The target was a bacterial SnoaL-like domain-containing protein.

Target sequence: MPINLPRPIAAYFAADRADGEAVARCFTEDAVVQDEGRTHGGRPAIAAWKADASARYAYTSEPVAMDESDGRTVVTCHLAGDFPGSPVDLRFFFRLQGDKIASLEIIP

Starting nanobody, numbered sequentially: EVQLVESGGGLVQPGRSLTLSCAASGFKVRLPLMGWYRQAPGKQRELVAAIFLEKTEYADSVKGRFTISRDNAKNSIYLQMNSLRPEDTALYYCAALSLSTMQEYWGQGTQVTVSS

A model of the two together, with the target as the first chain:
Amino acid sequence: MPINLPRPIAAYFAADRADGEAVARCFTEDAVVQDEGRTHGGRPAIAAWKADASARYAYTSEPVAMDESDGRTVVTCHLAGDFPGSPVDLRFFFRLQGDKIASLEIIP
Amino acid sequence: EVQLVESGGGLVQPGRSLTLSCAASGFKVRLPLMGWYRQAPGKQRELVAAIFLEKTEYADSVKGRFTISRDNAKNSIYLQMNSLRPEDTALYYCAALSLSTMQEYWGQGTQVTVSS
């Protein structure tokens, strides 16, 4: 059974298949993404964060688990593809505000 | 701004050792997939070693001779190269792959030449 994601989170993963502007629209205007020790604040920075994916790798990203912790929804995604070290899991810590994402932290 | 700066290359005799270093800025080395790649003249760039979390991976041609390591406090990765051979001669690159964006970041490379 595929896991049932809250709508804003499902929209994020669907937008991630499209482009960085679509990803940015899933967030509140002043949202923050924290990834790899870097902070991306506001929609323009979030769009840029996603803009330049390498064309070298074919991969899939599949949400495989979900939990709730301290007001955040934690989604574990299984990434598999032709990149070195595949497969890997990443944990996405979402804080939601209405139908948008207010913050996201990504930790392996 | 993400930067990767390699150092430690040089000319060495066969059978000797070198340690390559890669200092990173603009991200934490413990979070992305980190790796060493090499490109000899006229050849394709190839993966030498990679590290992600507690897992390491090595090209068959270097197993048992090379060791990748990570120092989170210095935000750096290293490649210990032992028992060097002439076929190890190449430009060695430090690289990072962001697994959340699939963006790649590359250093400018450091030359290793193994010759008598």

All structures and outcomes here were computed, not measured.

## Candidate 1

L99→V, S100→D, T101→V and E104→D altered CDR3, where the old residues contacted, among others, target F83, D35, W49 and R56, respectively. Predicted affinity declined sharply from the start. No reliable pose emerged, though D100 may have been repelled by target D35.

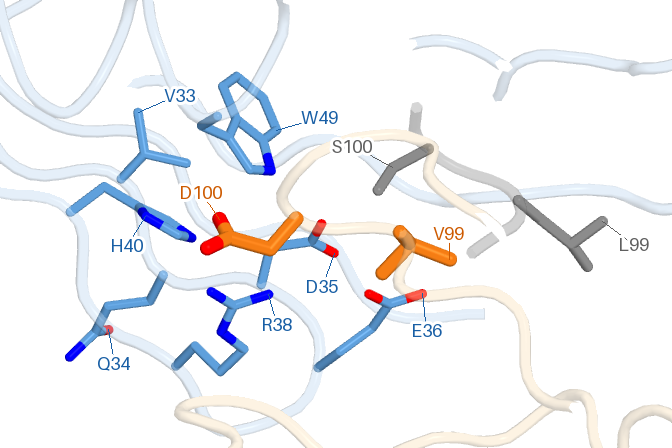
L99→V and S100→D laid onto the earlier pose, with old side chains gray, new ones orange, and target residues, including D35, E36 and W49, blue. Throughout, dashed lines are the polar contacts of just the one model drawn; a bond that most other predictions lack is treated as absent in the text.

## Candidate 2

Q103→Y replaced a CDR3 glutamine resting against target D52. The variant was predicted to bind about as well as the start and was not kept. Tyrosine preserved that contact, apparently gaining little from its ring.

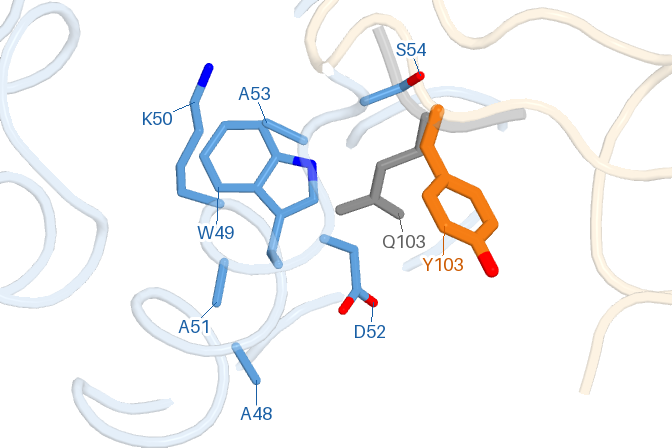
Q103→Y near target W49 and D52.

## Candidate 3

S98→R and M102→I replaced a serine hydrogen-bonded to target E36 and a methionine lying against target Y59 and F83. As a result, computed affinity decreased greatly. The complex could not be modelled reliably; arginine's bulk or isoleucine's branching may have fitted poorly.

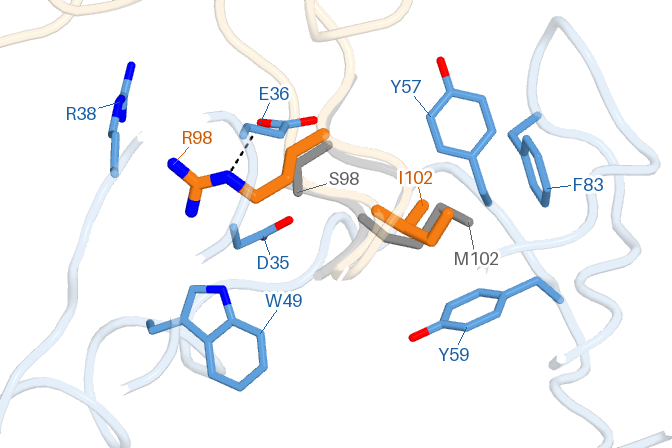
M102→I and S98→R near target E36, Y59 and F83.

## Candidate 4

L99→Q and E104→M replaced a leucine contacting target F83, V88 and L90 and a glutamate salt-bridged to target R56. With these swaps, predicted affinity fell steeply. No dependable pose was obtained, but placing a polar amide in that hydrophobic patch was plausibly costly.

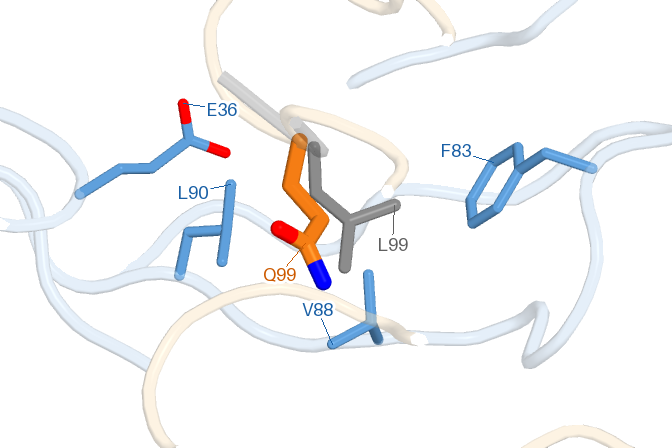
L99→Q near target F83, V88 and L90.

## Candidate 5

F27→Y, S100→L and Q103→L were combined. F27 and Q103 had touched target R38 and D52, respectively, while S100 hydrogen-bonded to target D35 and K50. Modelled affinity showed a large decline from the start. The pose was uncertain, although leucine could not have supplied serine's side-chain hydrogen bond.

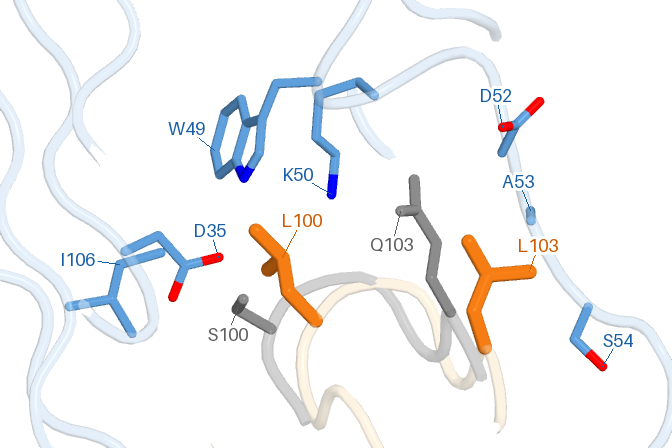
S100→L and Q103→L near target D35, K50 and D52.

## Candidate 6

F52→M, L97→Q and M102→W changed residues lying against target V88 and P108, Y57 and F83, and Y59 and F83, respectively. The variant was expected to bind about as well as the start, which was retained. W102 added contacts with target Y57 and L79 and a hydrogen bond to Y59, but binder positions 97 and 99 lost target F83. Gains and losses may have cancelled.

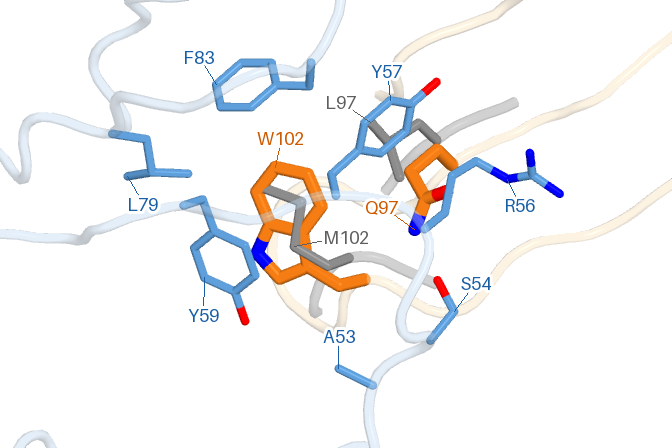
M102→W and L97→Q near target Y57, Y59 and F83.

## Candidate 7

G26→E, K28→L and P32→N altered CDR1. The backbones of G26 and K28 had hydrogen-bonded to target R38 and E36, respectively, and P32 had grazed the latter. Predicted affinity increased, making this the best design so far. L28 kept the backbone bond and reached target G37, N32 settled against target E36, and E26 made only marginal contact. Closer packing along this target loop may have helped, though no swap was tested alone.

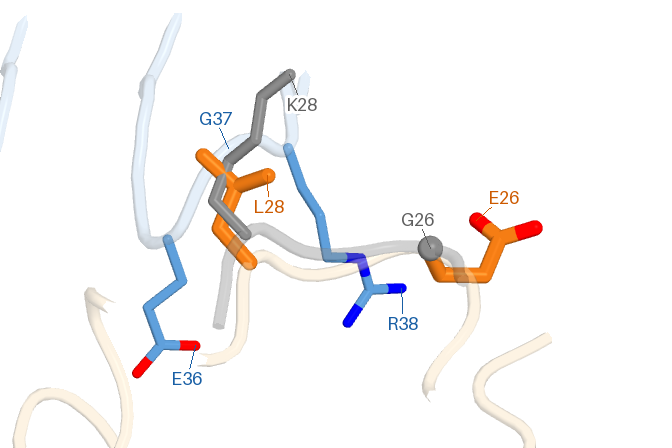
K28→L and G26→E near target E36, G37 and R38.

## Candidate 8

L33→W, K55→V, L99→I and T101→E changed residues whose target partners included P84, G85, F83 and W49, respectively. With the binder so modified, computed affinity fell below that of candidate 7. V55 lost lysine's hydrogen bonds to the target backbone. E101 formed a salt bridge with target R38 but approached the acidic D35 and E36, where repulsion may have outweighed that gain.

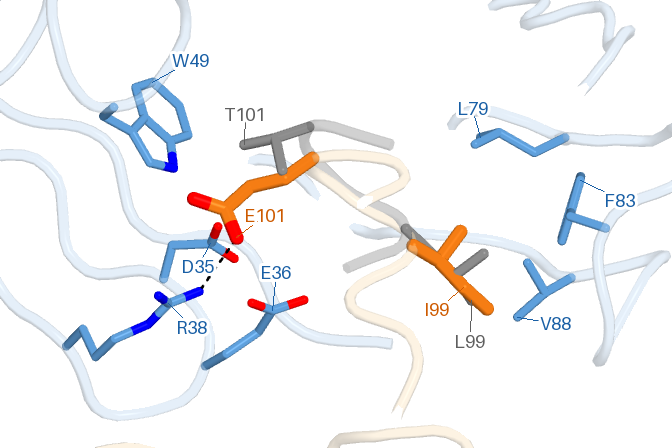
T101→E and L99→I near target D35, E36, R38 and F83.

## Candidate 9

L99→Q, T101→N and Y105→V were combined. L99 had contacted target F83 and V88, T101 had met target W49 and K50, and Y105 had brushed target R38. Predicted affinity declined greatly from candidate 7. N101 hydrogen-bonded to the target W49 backbone, and V105 lost contact. Q99 lay against target F83 and L90, again suggesting a polar group in unfavorable surroundings.

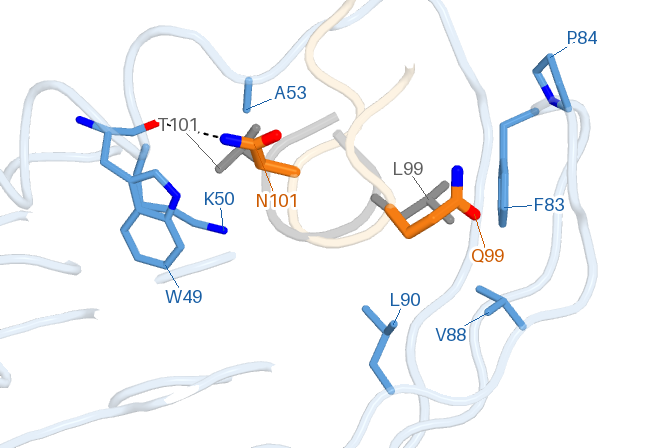
L99→Q and T101→N near target W49, F83 and L90.

## Candidate 10

E26→W, N32→K, L33→Y and M102→Q replaced the peripheral E26 and residues touching target E36, P84, and Y59 and F83, respectively. The variant was predicted to bind far less avidly than candidate 7. Without a reliable pose the cause remained unclear, though glutamine may have suited the aromatic patch poorly.

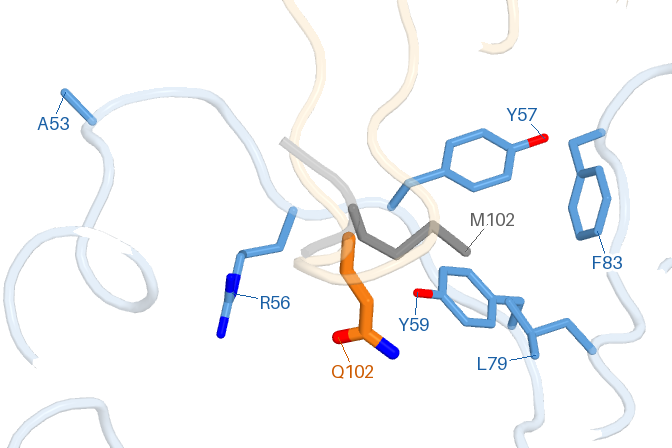
M102→Q near target Y57, Y59 and F83.

## Candidate 11

F52→I and Q103→K replaced a CDR2 ring lying against target V88 and P108 and the glutamine beside target D52. As a result, modelled affinity increased, and this became the best design so far. I52 retained target V88, while K103 hydrogen-bonded to the backbone of target A48, W49 and A51. Lysine's positive charge may have suited the carbonyls of this helical region, but its effect was not separated from that of I52.

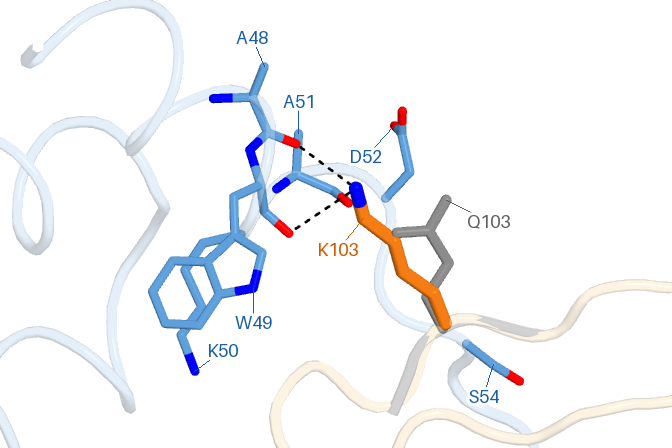
Q103→K near target A48, W49 and A51.

## Candidate 12

N32→E, L53→D and S98→T changed two partners of target E36 and a leucine resting on target P108. Predicted affinity fell far below that of candidate 11. E32 paired with target R38, but D53 lost contact, and binder positions 28 and 98 lost their hydrogen bonds to target E36. Added negative charge may have displaced CDR1 from this acidic loop.

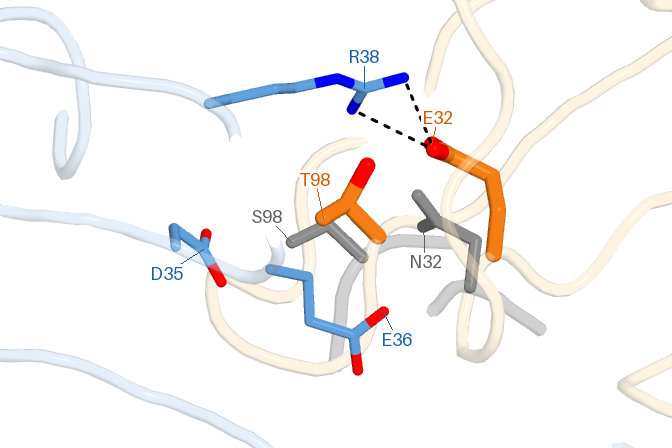
S98→T and N32→E near target D35, E36 and R38.

## Candidate 13

L33→V shortened a CDR1 side chain touching target F83 and P84. Computed affinity improved over candidate 11, and the swap was carried forward. V33 retained only target P84, while binder I52 shifted from target V88 to G85. The contacts did not explain the gain, although a smaller residue may have eased the fit.

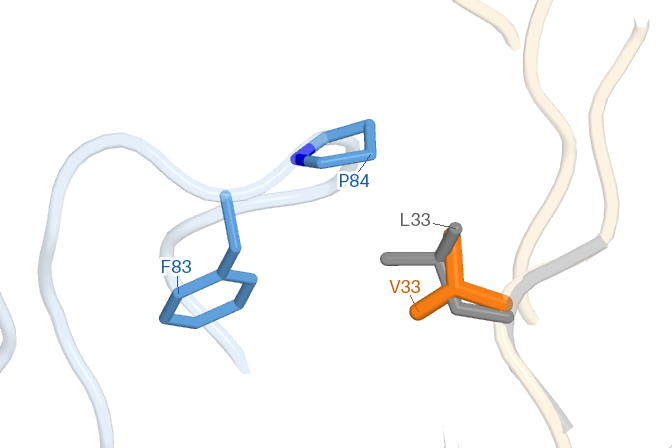
L33→V near target F83 and P84.

## Candidate 14

E57→W, S98→Y and E104→V replaced hydrogen-bonding partners of target G85, E36, and S54 and Y57, respectively; E104 had also paired with target R56. The variant was expected to bind less avidly than candidate 13. W57 made no stable contact, Y98 leaned on target E36 and R38, and V104 on target Y57. That packing probably failed to repay the lost polar bonds, including the one from binder L28.

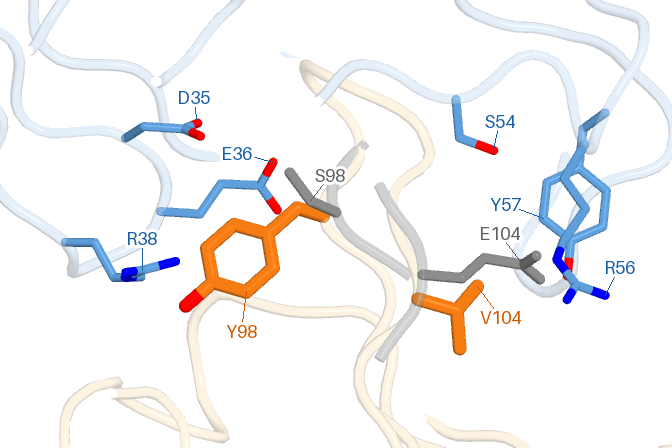
E104→V and S98→Y near target E36, R56 and Y57.

## Candidate 15

F27→R, L28→K and S98→H all changed residues contacting target E36. As a result, predicted affinity decreased sharply from candidate 13. H98 hydrogen-bonded to target D35, and binder R30 took over the backbone bond to target E36. Much of CDR1 nevertheless lost its packing, a likely cause of the decline.

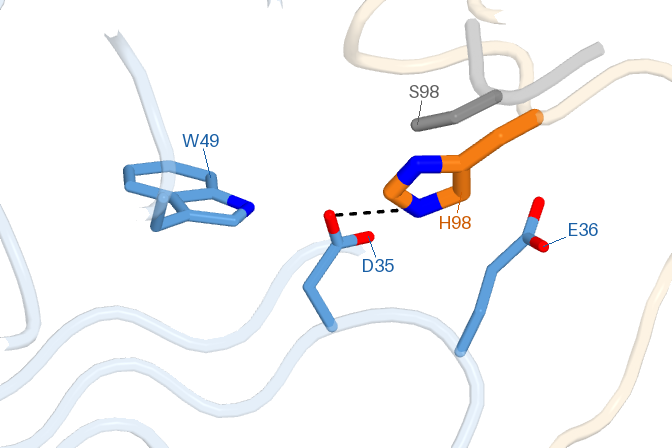
S98→H near target D35, E36 and W49.

## Candidate 16

L28→T, N32→A, K103→H and E104→M were combined. L28 and N32 had contacted target E36, K103 the target backbone around W49, and E104 target S54, R56 and Y57. With these swaps, modelled affinity rose, giving a new best design so far. T28 kept the backbone bond and M104 lay against target Y57, but A32 lost contact and H103 only skimmed the surface. Binder V2, I52 and L97 gained packing, which hinted at better overall seating without fully explaining the result.

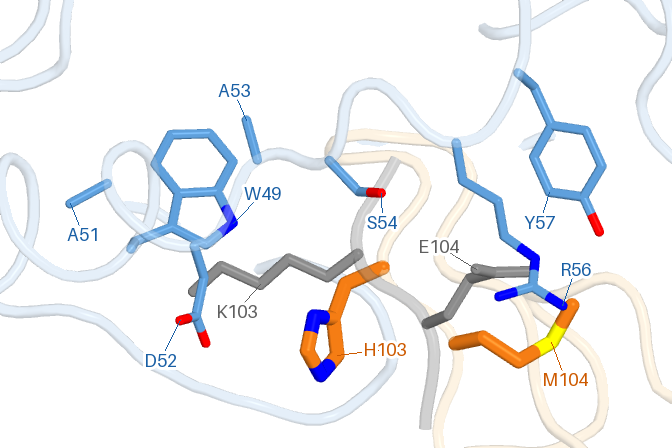
K103→H and E104→M near target D52, R56 and Y57.

## Candidate 17

Y105→W replaced a tyrosine hydrogen-bonded to target R38. Predicted affinity showed little departure from candidate 16, which was retained. Tryptophan only grazed target R38, while binder M104 reached target R56, suggesting that the lost bond was minor or compensated.

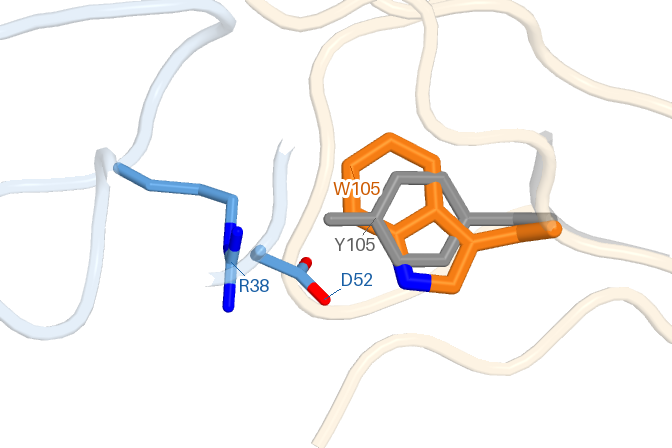
Y105→W near target R38 and D52.

## Candidate 18

E26→G, T28→L, M102→F and M104→F were combined. E26 had brushed target R38, T28 had bonded to the target E36 backbone, and both methionines had rested on the target's aromatic patch around Y57. The variant was predicted to bind less avidly than candidate 16. L28 and F102 added target G37 and L79, respectively, but binder V2, F27 and L97 lost contacts. The two rigid rings may have shifted the binder.

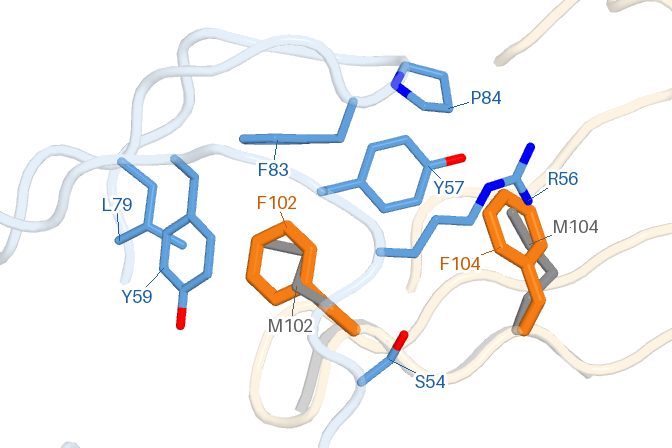
M102→F and M104→F near target Y57, Y59 and F83.

## Overall best and target preferences

Candidate 16 ranked best, with predicted binding far stronger than the start. Its net swaps were G26→E, K28→T, P32→A, L33→V, F52→I, Q103→H and E104→M.

Final sequence: EVQLVESGGGLVQPGRSLTLSCAASEFTVRLAVMGWYRQAPGKQRELVAAIILEKTEYADSVKGRFTISRDNAKNSIYLQMNSLRPEDTALYYCAALSLSTMHMYWGQGTQVTVSS

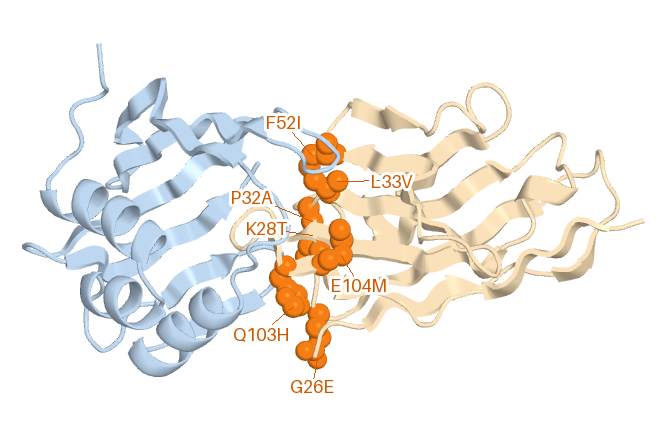
The final complex, with the target pale blue, the binder pale orange and side chains differing from the start as orange spheres.

The predictions favored hydrophobic CDR3 side chains, with L97, L99, M102 and M104 covering target Y57, Y59, F83, V88 and L90. Beside them, small polar S98 and S100 hydrogen-bonded to target E36 and D35, supported by the backbone of binder residue 28. Aliphatic V33, I52 and L53 suited target P84, G85 and P108, while binder K55 and E57 bonded to the backbone around target G85. Binder positions 103 and 105 tolerated some variation, and the salt bridge from 104 appeared dispensable.

Although the evidence came from combined swaps, the predictions disfavored glutamine at binder position 99, replacement of S98 or S100, added negative charge near target D35 and E36, and changes that pulled CDR1 off that loop.